# Nanobody replacements against Friend leukemia integration 1 transcription factor-like

Target, Friend leukemia integration 1 transcription factor-like (Amniota): MTYNSYMDEKNGPPPPNMTTNERRVIVPADPTLWTQEHVRQWLEWAIKEYGLMEIDTSFFQNMDGKELCKMNKDDFLRGTSLYNTEVLLSHLSYLRESK

Starting nanobody, numbered sequentially along the chain: QVQLVESGGGLVQPGGSLRLSCAASGSTSSNSIMGWYRQAPGKQRELVAHILSGGRTNYADSVKGRFTISRDNAKNTVYLQMNSLKPEDTAVYYCNEKDLRKGNFSFGDRGPGNSWGQGTQVTVSS

In silico complex, binder last:
Amino acid sequence: MTYNSYMDEKNGPPPPNMTTNERRVIVPADPTLWTQEHVRQWLEWAIKEYGLMEIDTSFFQNMDGKELCKMNKDDFLRGTSLYNTEVLLSHLSYLRESK
Amino acid sequence: QVQLVESGGGLVQPGGSLRLSCAASGSTSSNSIMGWYRQAPGKQRELVAHILSGGRTNYADSVKGRFTISRDNAKNTVYLQMNSLKPEDTAVYYCNEKDLRKGNFSFGDRGPGNSWGQGTQVTVSS
């Protein structure tokens, strides 16, 4: 099963919320508390939501939220482009401020 | 509640150029992604180019070297300069804005709400 099996942007808009059995992931509001699975789900969500390209998800695959939140910009750049890094860090910072 | 209005589409011959504009009105985010997507008849909508609030850009491989996205913060306007146009570039081009300060991943939010323009037709005909 692929990340975008419900029809990604390539295959048309997602179905209406009220008519689908969308999987909802309940994660801690504080990203430092995320498990490895939560981090993976966040990355997959962000890729789809923000249209990120050419991201090496394997770089993040064994990382939990504590490790993720310790990363600086240079750490992210080892796993992805400068563009993707700026997007991911911006959203992660927003989540941490909102918590 | 950002409103986006595209302009600048039209009919051009292969090898020609067009410049699309997207004027944004309403709230502005200091932390947003603006960009252009396109959809040809019978095909999926695809990303063309993104630009961040700070000016960093990203392009689909199919347009690299031919298209340039830029931003005029004073006019709240994003541009797409399209050079060396090909018949394959024929599509409706849509402006899009995503606010990086919205979107609550923790609760399975489908996203902060994308703002979309109405689209402008680009036709490259030989």

All structures and outcomes here are computed predictions, untested by experiment.

## CDR2 and CDR3 along the target helices

Arg56Thr + Asn104Arg comes out ahead of the starting design in the prediction and becomes the template, the design that receives the next replacements. In CDR2, Thr56 trades a salt bridge to target Glu86 for a hydrogen bond and removes a positive charge near target Lys73. In CDR3, Arg104 gains a backbone hydrogen bond to target Trp45. Either change may help.

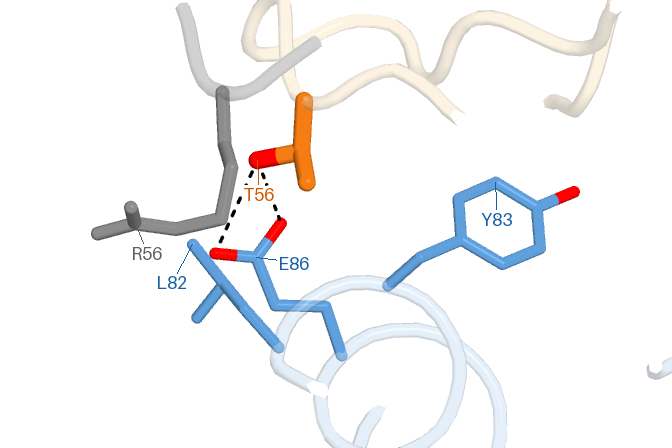
Arg56Thr beside target Leu82, Tyr83 and Glu86, with the old side chain gray, the new one orange and target residues blue. Throughout, dashed lines are the polar contacts of just the one model drawn; the text follows the consensus of the predictions, so the two can differ.

Leu100Val + Phe105Leu is predicted to bind far more weakly than the template. Binder Phe105 lies against target Val27, Trp34, Gln41, Trp42 and Trp45, whereas leucine finds no lasting contact. Val100 stays on target Tyr50 as the binder shifts. Vacating the tryptophan-rich patch is a likely cost.

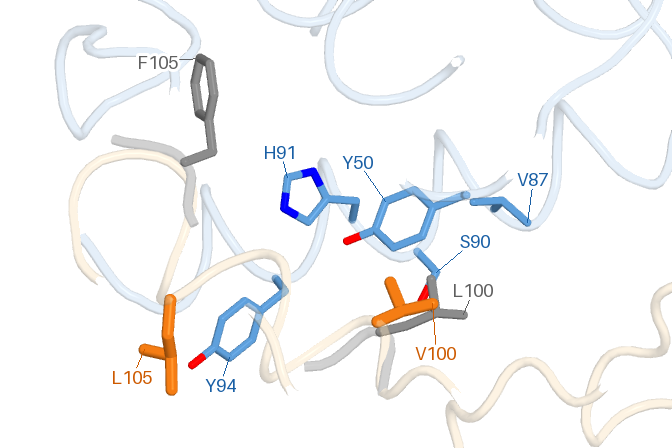
Leu100Val + Phe105Leu, with the old binder overlaid on the new pose, near target Tyr50, His91 and Tyr94.

Arg101Met + Gly108Gln leaves the prediction about level and is not kept. Methionine preserves the packing and backbone hydrogen bond with target Tyr94, suggesting that neither needs a charge. Binder Gln108 has no stable partner.

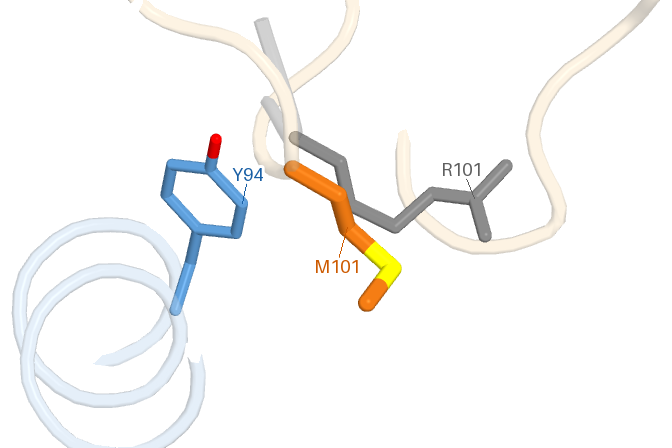
Arg101Met beside target Tyr94.

Lys98Tyr + Asn114Ile is a much poorer predicted binder. The new tyrosine retains contact with target Tyr50 but loses Glu49, an acid that lysine probably suits better. Binder position 114 only grazes that acid, before and after.

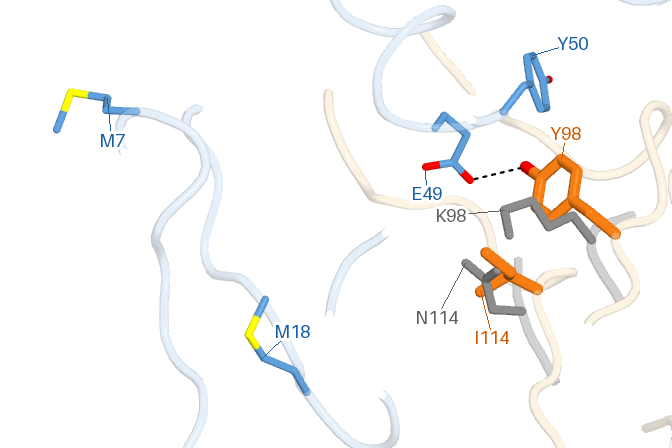
Lys98Tyr + Asn114Ile near target Glu49 and Tyr50.

Gly103Ser + Phe107Asn is predicted to bind more tightly and becomes the template. Both CDR3 positions merely brush the target in either form, so the contacts do not explain the gain.

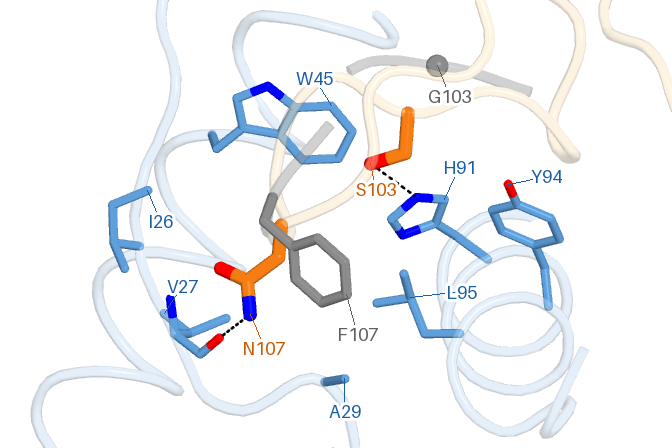
Gly103Ser + Phe107Asn near target Val27, Trp45 and Tyr94.

## Around target Glu86, Tyr50 and the tryptophan patch

Thr56Asp + Asp99Ile + Phe105Trp falls behind in the prediction. Asp56 puts a negative charge beside target Glu86, where threonine makes a hydrogen bond. Bulkier Trp105 keeps target Val25 and Val27 but loses all three tryptophans and the backbone pairing with Val25. These losses plausibly outweigh the new backbone hydrogen bond from Ile99 to target Tyr50.

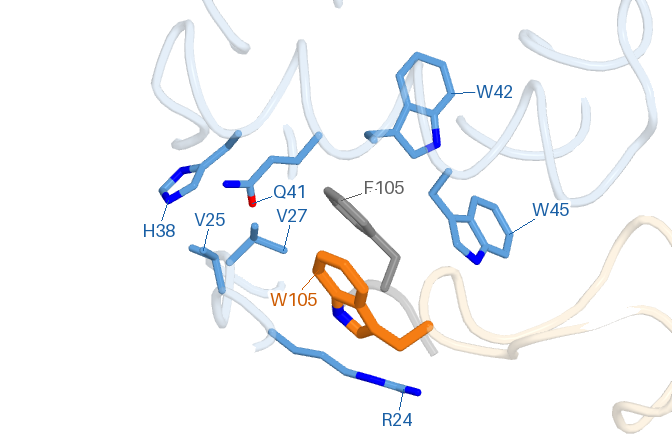
Phe105Trp with target Val25, Val27, Trp42 and Trp45.

With Thr56Met + Asp109Tyr, predicted binding weakens. Methionine still covers target Leu82, Tyr83 and Glu86 but has no hydroxyl to donate a hydrogen bond, which may be the cost. The binder shifts, and its Tyr109 finds no steady partner.

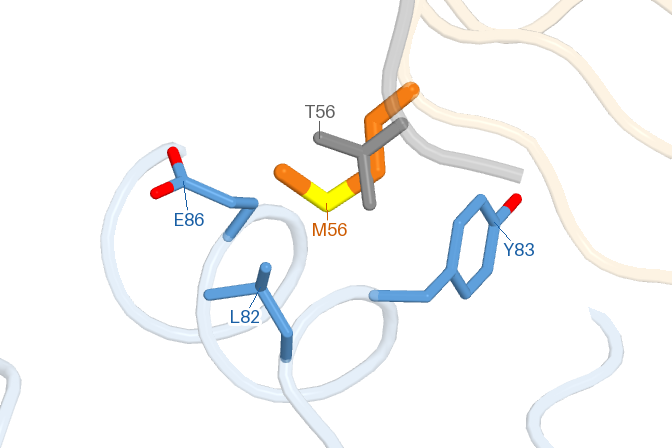
Thr56Met against target Leu82, Tyr83 and Glu86.

Leu52Arg + Leu100Val is a poorer predicted binder. In CDR2, Arg52 gains a salt bridge to target Glu86 but gives up hydrophobic contact with Val87. Val100 adds target Ser90 and His91, while binder Ile33 and His50 lose their contacts with target Tyr50 and Gly51, respectively. The additions apparently fail to repay the disturbed packing.

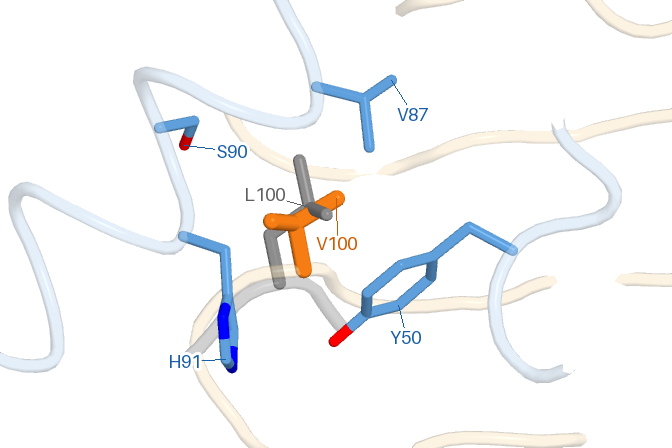
Leu100Val among target Tyr50, Val87, Ser90 and His91.

Leu100Tyr + Phe105Val comes out far behind in the prediction. Tyr100 adds contact with target Ser90, but in the shifted pose Val105 reaches only target Val25 and Trp45 and loses its backbone pairing. Valine is probably too short for this patch.

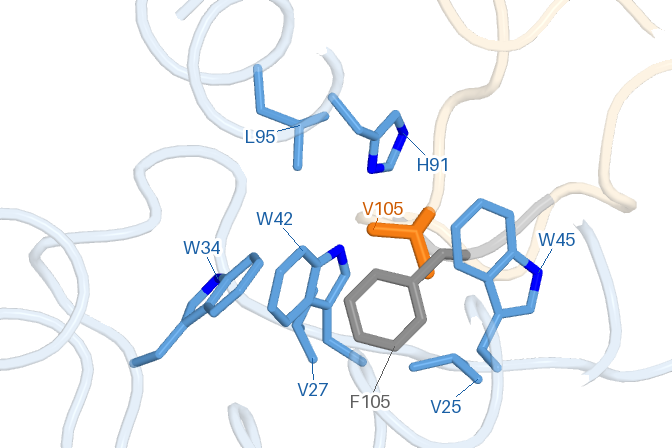
Phe105Val with target Val25, Trp34, Trp42 and Trp45.

## Target Glu49, Glu22 and the surrounding surface

Lys102Arg + Gly108Arg is a better predicted binder and is carried forward. Where lysine only skims the surface, Arg102 rests on target Trp45, forms a salt bridge with Glu49 and makes a backbone hydrogen bond to His91. Arg108 pairs with target Glu22, and binder Ser106 and Asn107 gain hydrogen bonds as the pose adjusts. Matching the two acids with positive charges is a plausible reason.

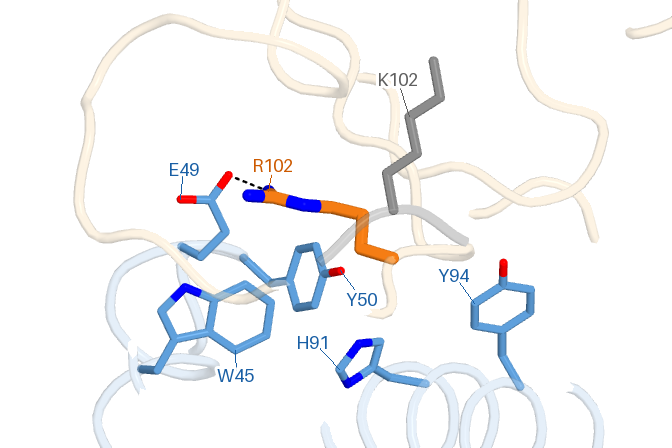
Lys102Arg near target Trp45, Glu49 and His91.

Leu100Ile + Asp109Ser is predicted to bind more weakly. Ile100 reaches beyond target Tyr50 to Val87, Ser90 and His91, but binder His50, Lys98 and Asp99 each lose an interaction. Branching next to the backbone may unsettle these residues. Binder position 109 remains unengaged.

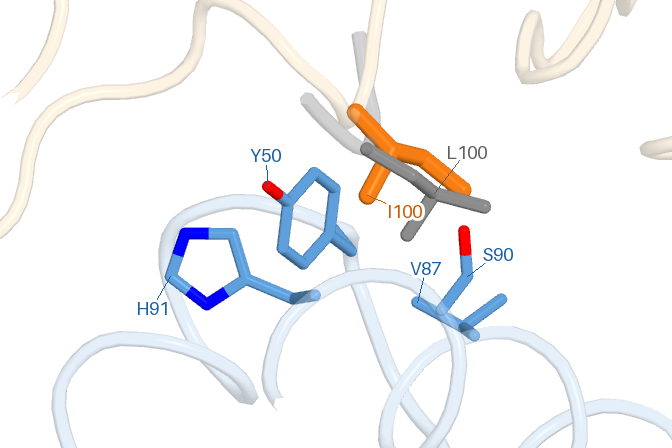
Leu100Ile among target Tyr50, Val87, Ser90 and His91.

Arg104Tyr + Asn107Tyr makes no clear difference to the prediction, so the template stays. Tyr104 removes a like charge near target Arg24, and Tyr107 spreads over target Arg23, Val25, Trp45 and Lys48. The broader contact brings no evident benefit.

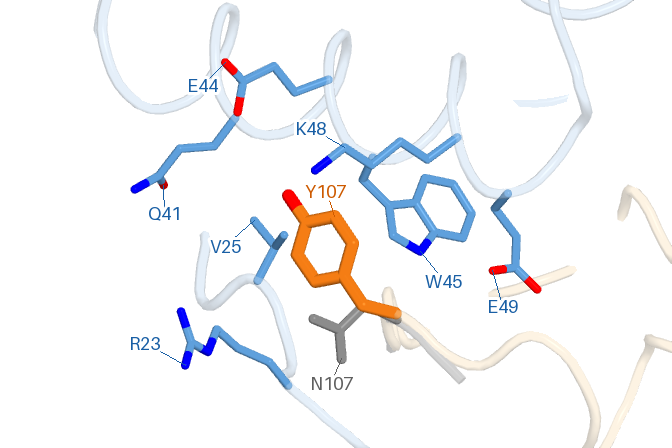
Asn107Tyr with target Arg23, Val25, Trp45 and Lys48.

For Thr56Val + Arg101Phe, predicted binding is far weaker. Valine resembles threonine in shape but cannot hydrogen-bond to target Glu86. Phe101 stays on target Tyr94, yet the binder moves and its Arg102 loses the bonds to target Glu49 and His91. The lost polar links at either site could be responsible.

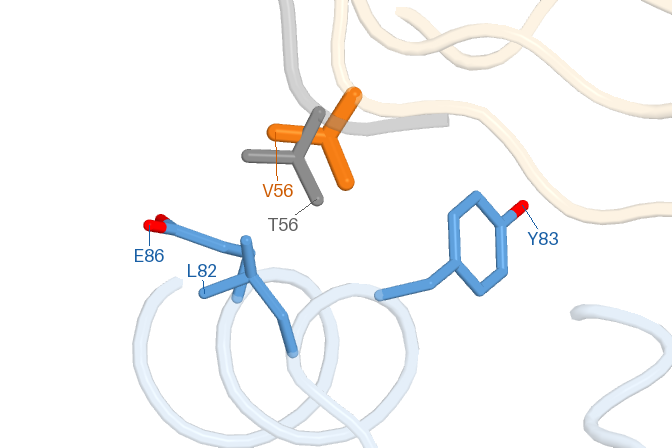
Thr56Val against target Leu82, Tyr83 and Glu86.

## The target's C-terminal helix and adjoining contacts

Ser103Arg + Phe105Met + Arg108Asn comes out ahead in the prediction and becomes the template. Unlike the barely engaged serine, Arg103 lies along target Leu95 and Lys99 and hydrogen-bonds to Ser98 and the backbones of Ala29 and Leu95. Flexible Met105 gives up target Trp34 and Trp42 but holds the rest of the patch and the Val25 backbone pairing. Asn108 swaps the salt bridge to target Glu22 for a hydrogen bond, while binder Arg104 takes up that bridge. The new arginine's network may drive the gain, though no mutant isolates it.

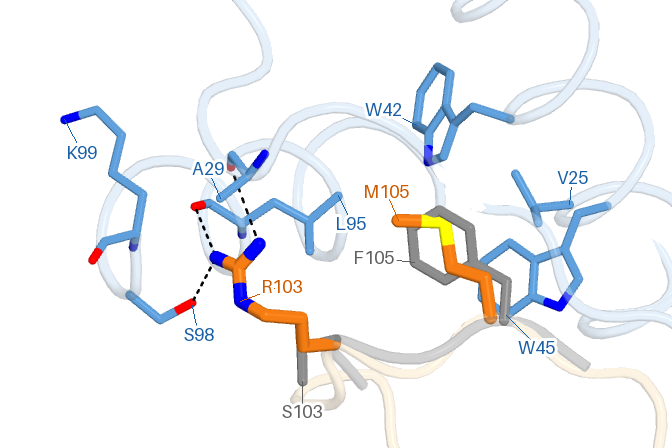
Ser103Arg + Phe105Met with target Val25, Ala29, Trp45, Leu95 and Ser98.

Thr57Leu + Leu100Pro is a far poorer predicted binder. Position 57 in CDR2 hardly meets the target either way. Proline keeps contact with target Tyr50 but restricts the backbone, which may explain why the binder shifts and its Leu47, His50 and Leu52 lose contacts.

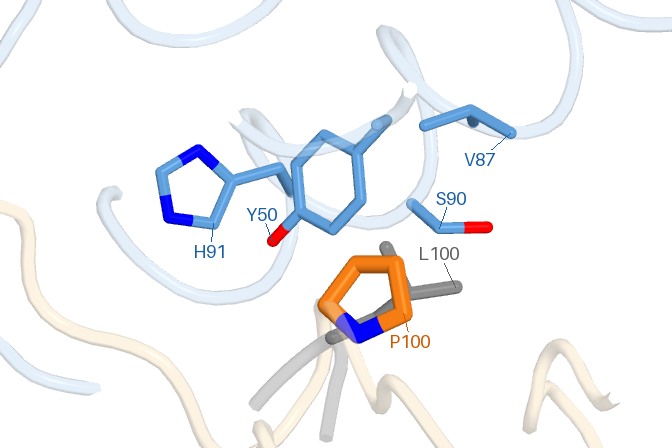
Leu100Pro among target Tyr50, Val87, Ser90 and His91.

Thr56Leu + Arg101Leu + Arg103Trp lands far behind in the prediction. Leu56 lacks the hydrogen bond to target Glu86, and Leu101 nearly leaves target Tyr94. Trp103 rests on target His91 with none of arginine's hydrogen bonds. All three losses may contribute.

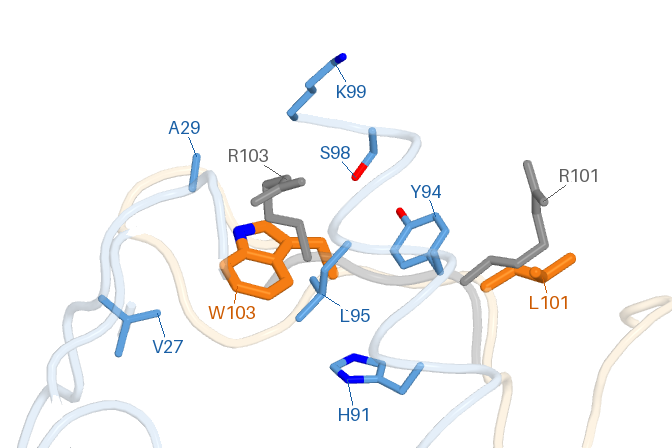
Arg101Leu + Arg103Trp near target His91, Tyr94, Leu95 and Ser98.

Thr57Glu + Ser106His roughly ties with the template in the prediction and is set aside. Binder Glu57 remains peripheral. His106 hydrogen-bonds to target Glu22 and Arg24, but binder Arg104 loses its hold on both, suggesting an even exchange.

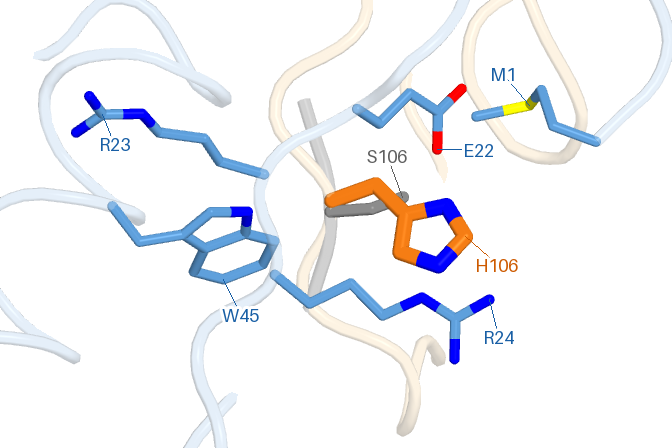
Ser106His near target Glu22, Arg24 and Trp45.

Asn58Leu + Arg102Leu is predicted to bind about as well as the template and is not adopted. In CDR2, Leu58 keeps target Tyr83 and adds Met53. Leu102 loses the salt bridge to target Glu49 but meets Trp45 and retains the backbone hydrogen bond to His91. Hydrophobic packing may compensate for the missing charge pair.

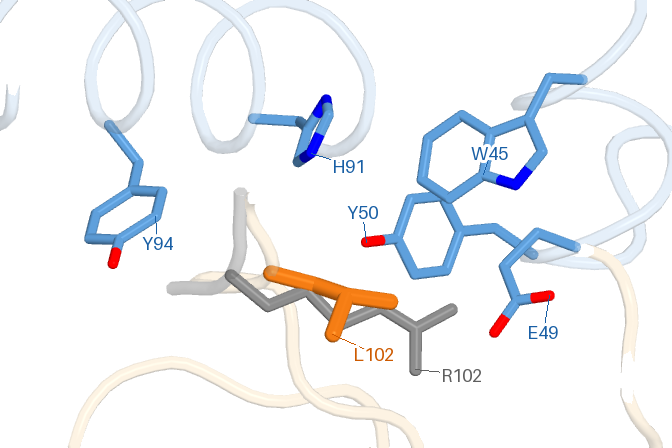
Arg102Leu near target Trp45, Glu49 and His91.

## The whole interface

The best design carries Arg56Thr + Lys102Arg + Gly103Arg + Asn104Arg + Phe105Met + Phe107Asn + Gly108Asn. It is a far better predicted binder than the starting nanobody, and its interface is modelled with confidence.

Final sequence: QVQLVESGGGLVQPGGSLRLSCAASGSTSSNSIMGWYRQAPGKQRELVAHILSGGTTNYADSVKGRFTISRDNAKNTVYLQMNSLKPEDTAVYYCNEKDLRRRRMSNNDRGPGNSWGQGTQVTVSS

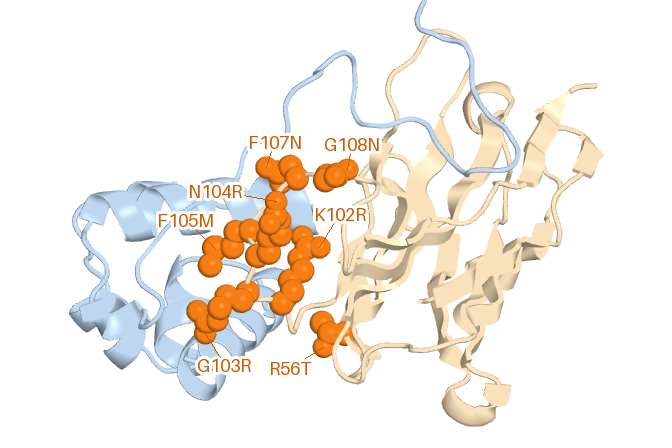
The final complex, with the target pale blue, the binder pale orange and side chains that differ from the start as orange spheres.

Because the replacements come in groups, preferences at single positions are inferences. In CDR2, the predictions favor a small hydrogen-bond donor, Thr56, facing target Glu86, and hydrophobic Leu52 over target Tyr83 and Val87. In CDR3, they favor Lys98 and Leu100 around target Glu49 and Tyr50, methionine or phenylalanine at 105 on the target's Val25, Val27 and Trp45 patch, and Arg103 reaching the end of the target's C-terminal helix. Basic or polar side chains at binder positions 102, 104 and 108 suit target Glu49 and Glu22, although individual salt bridges appear replaceable.

The predictions disfavor acidic or nonpolar residues at binder position 56, and leucine, valine or tryptophan at 105. Every mutant that replaces binder Leu100 also falls behind, even though the new side chain touches more of the target, so added contact alone is a poor guide to predicted binding.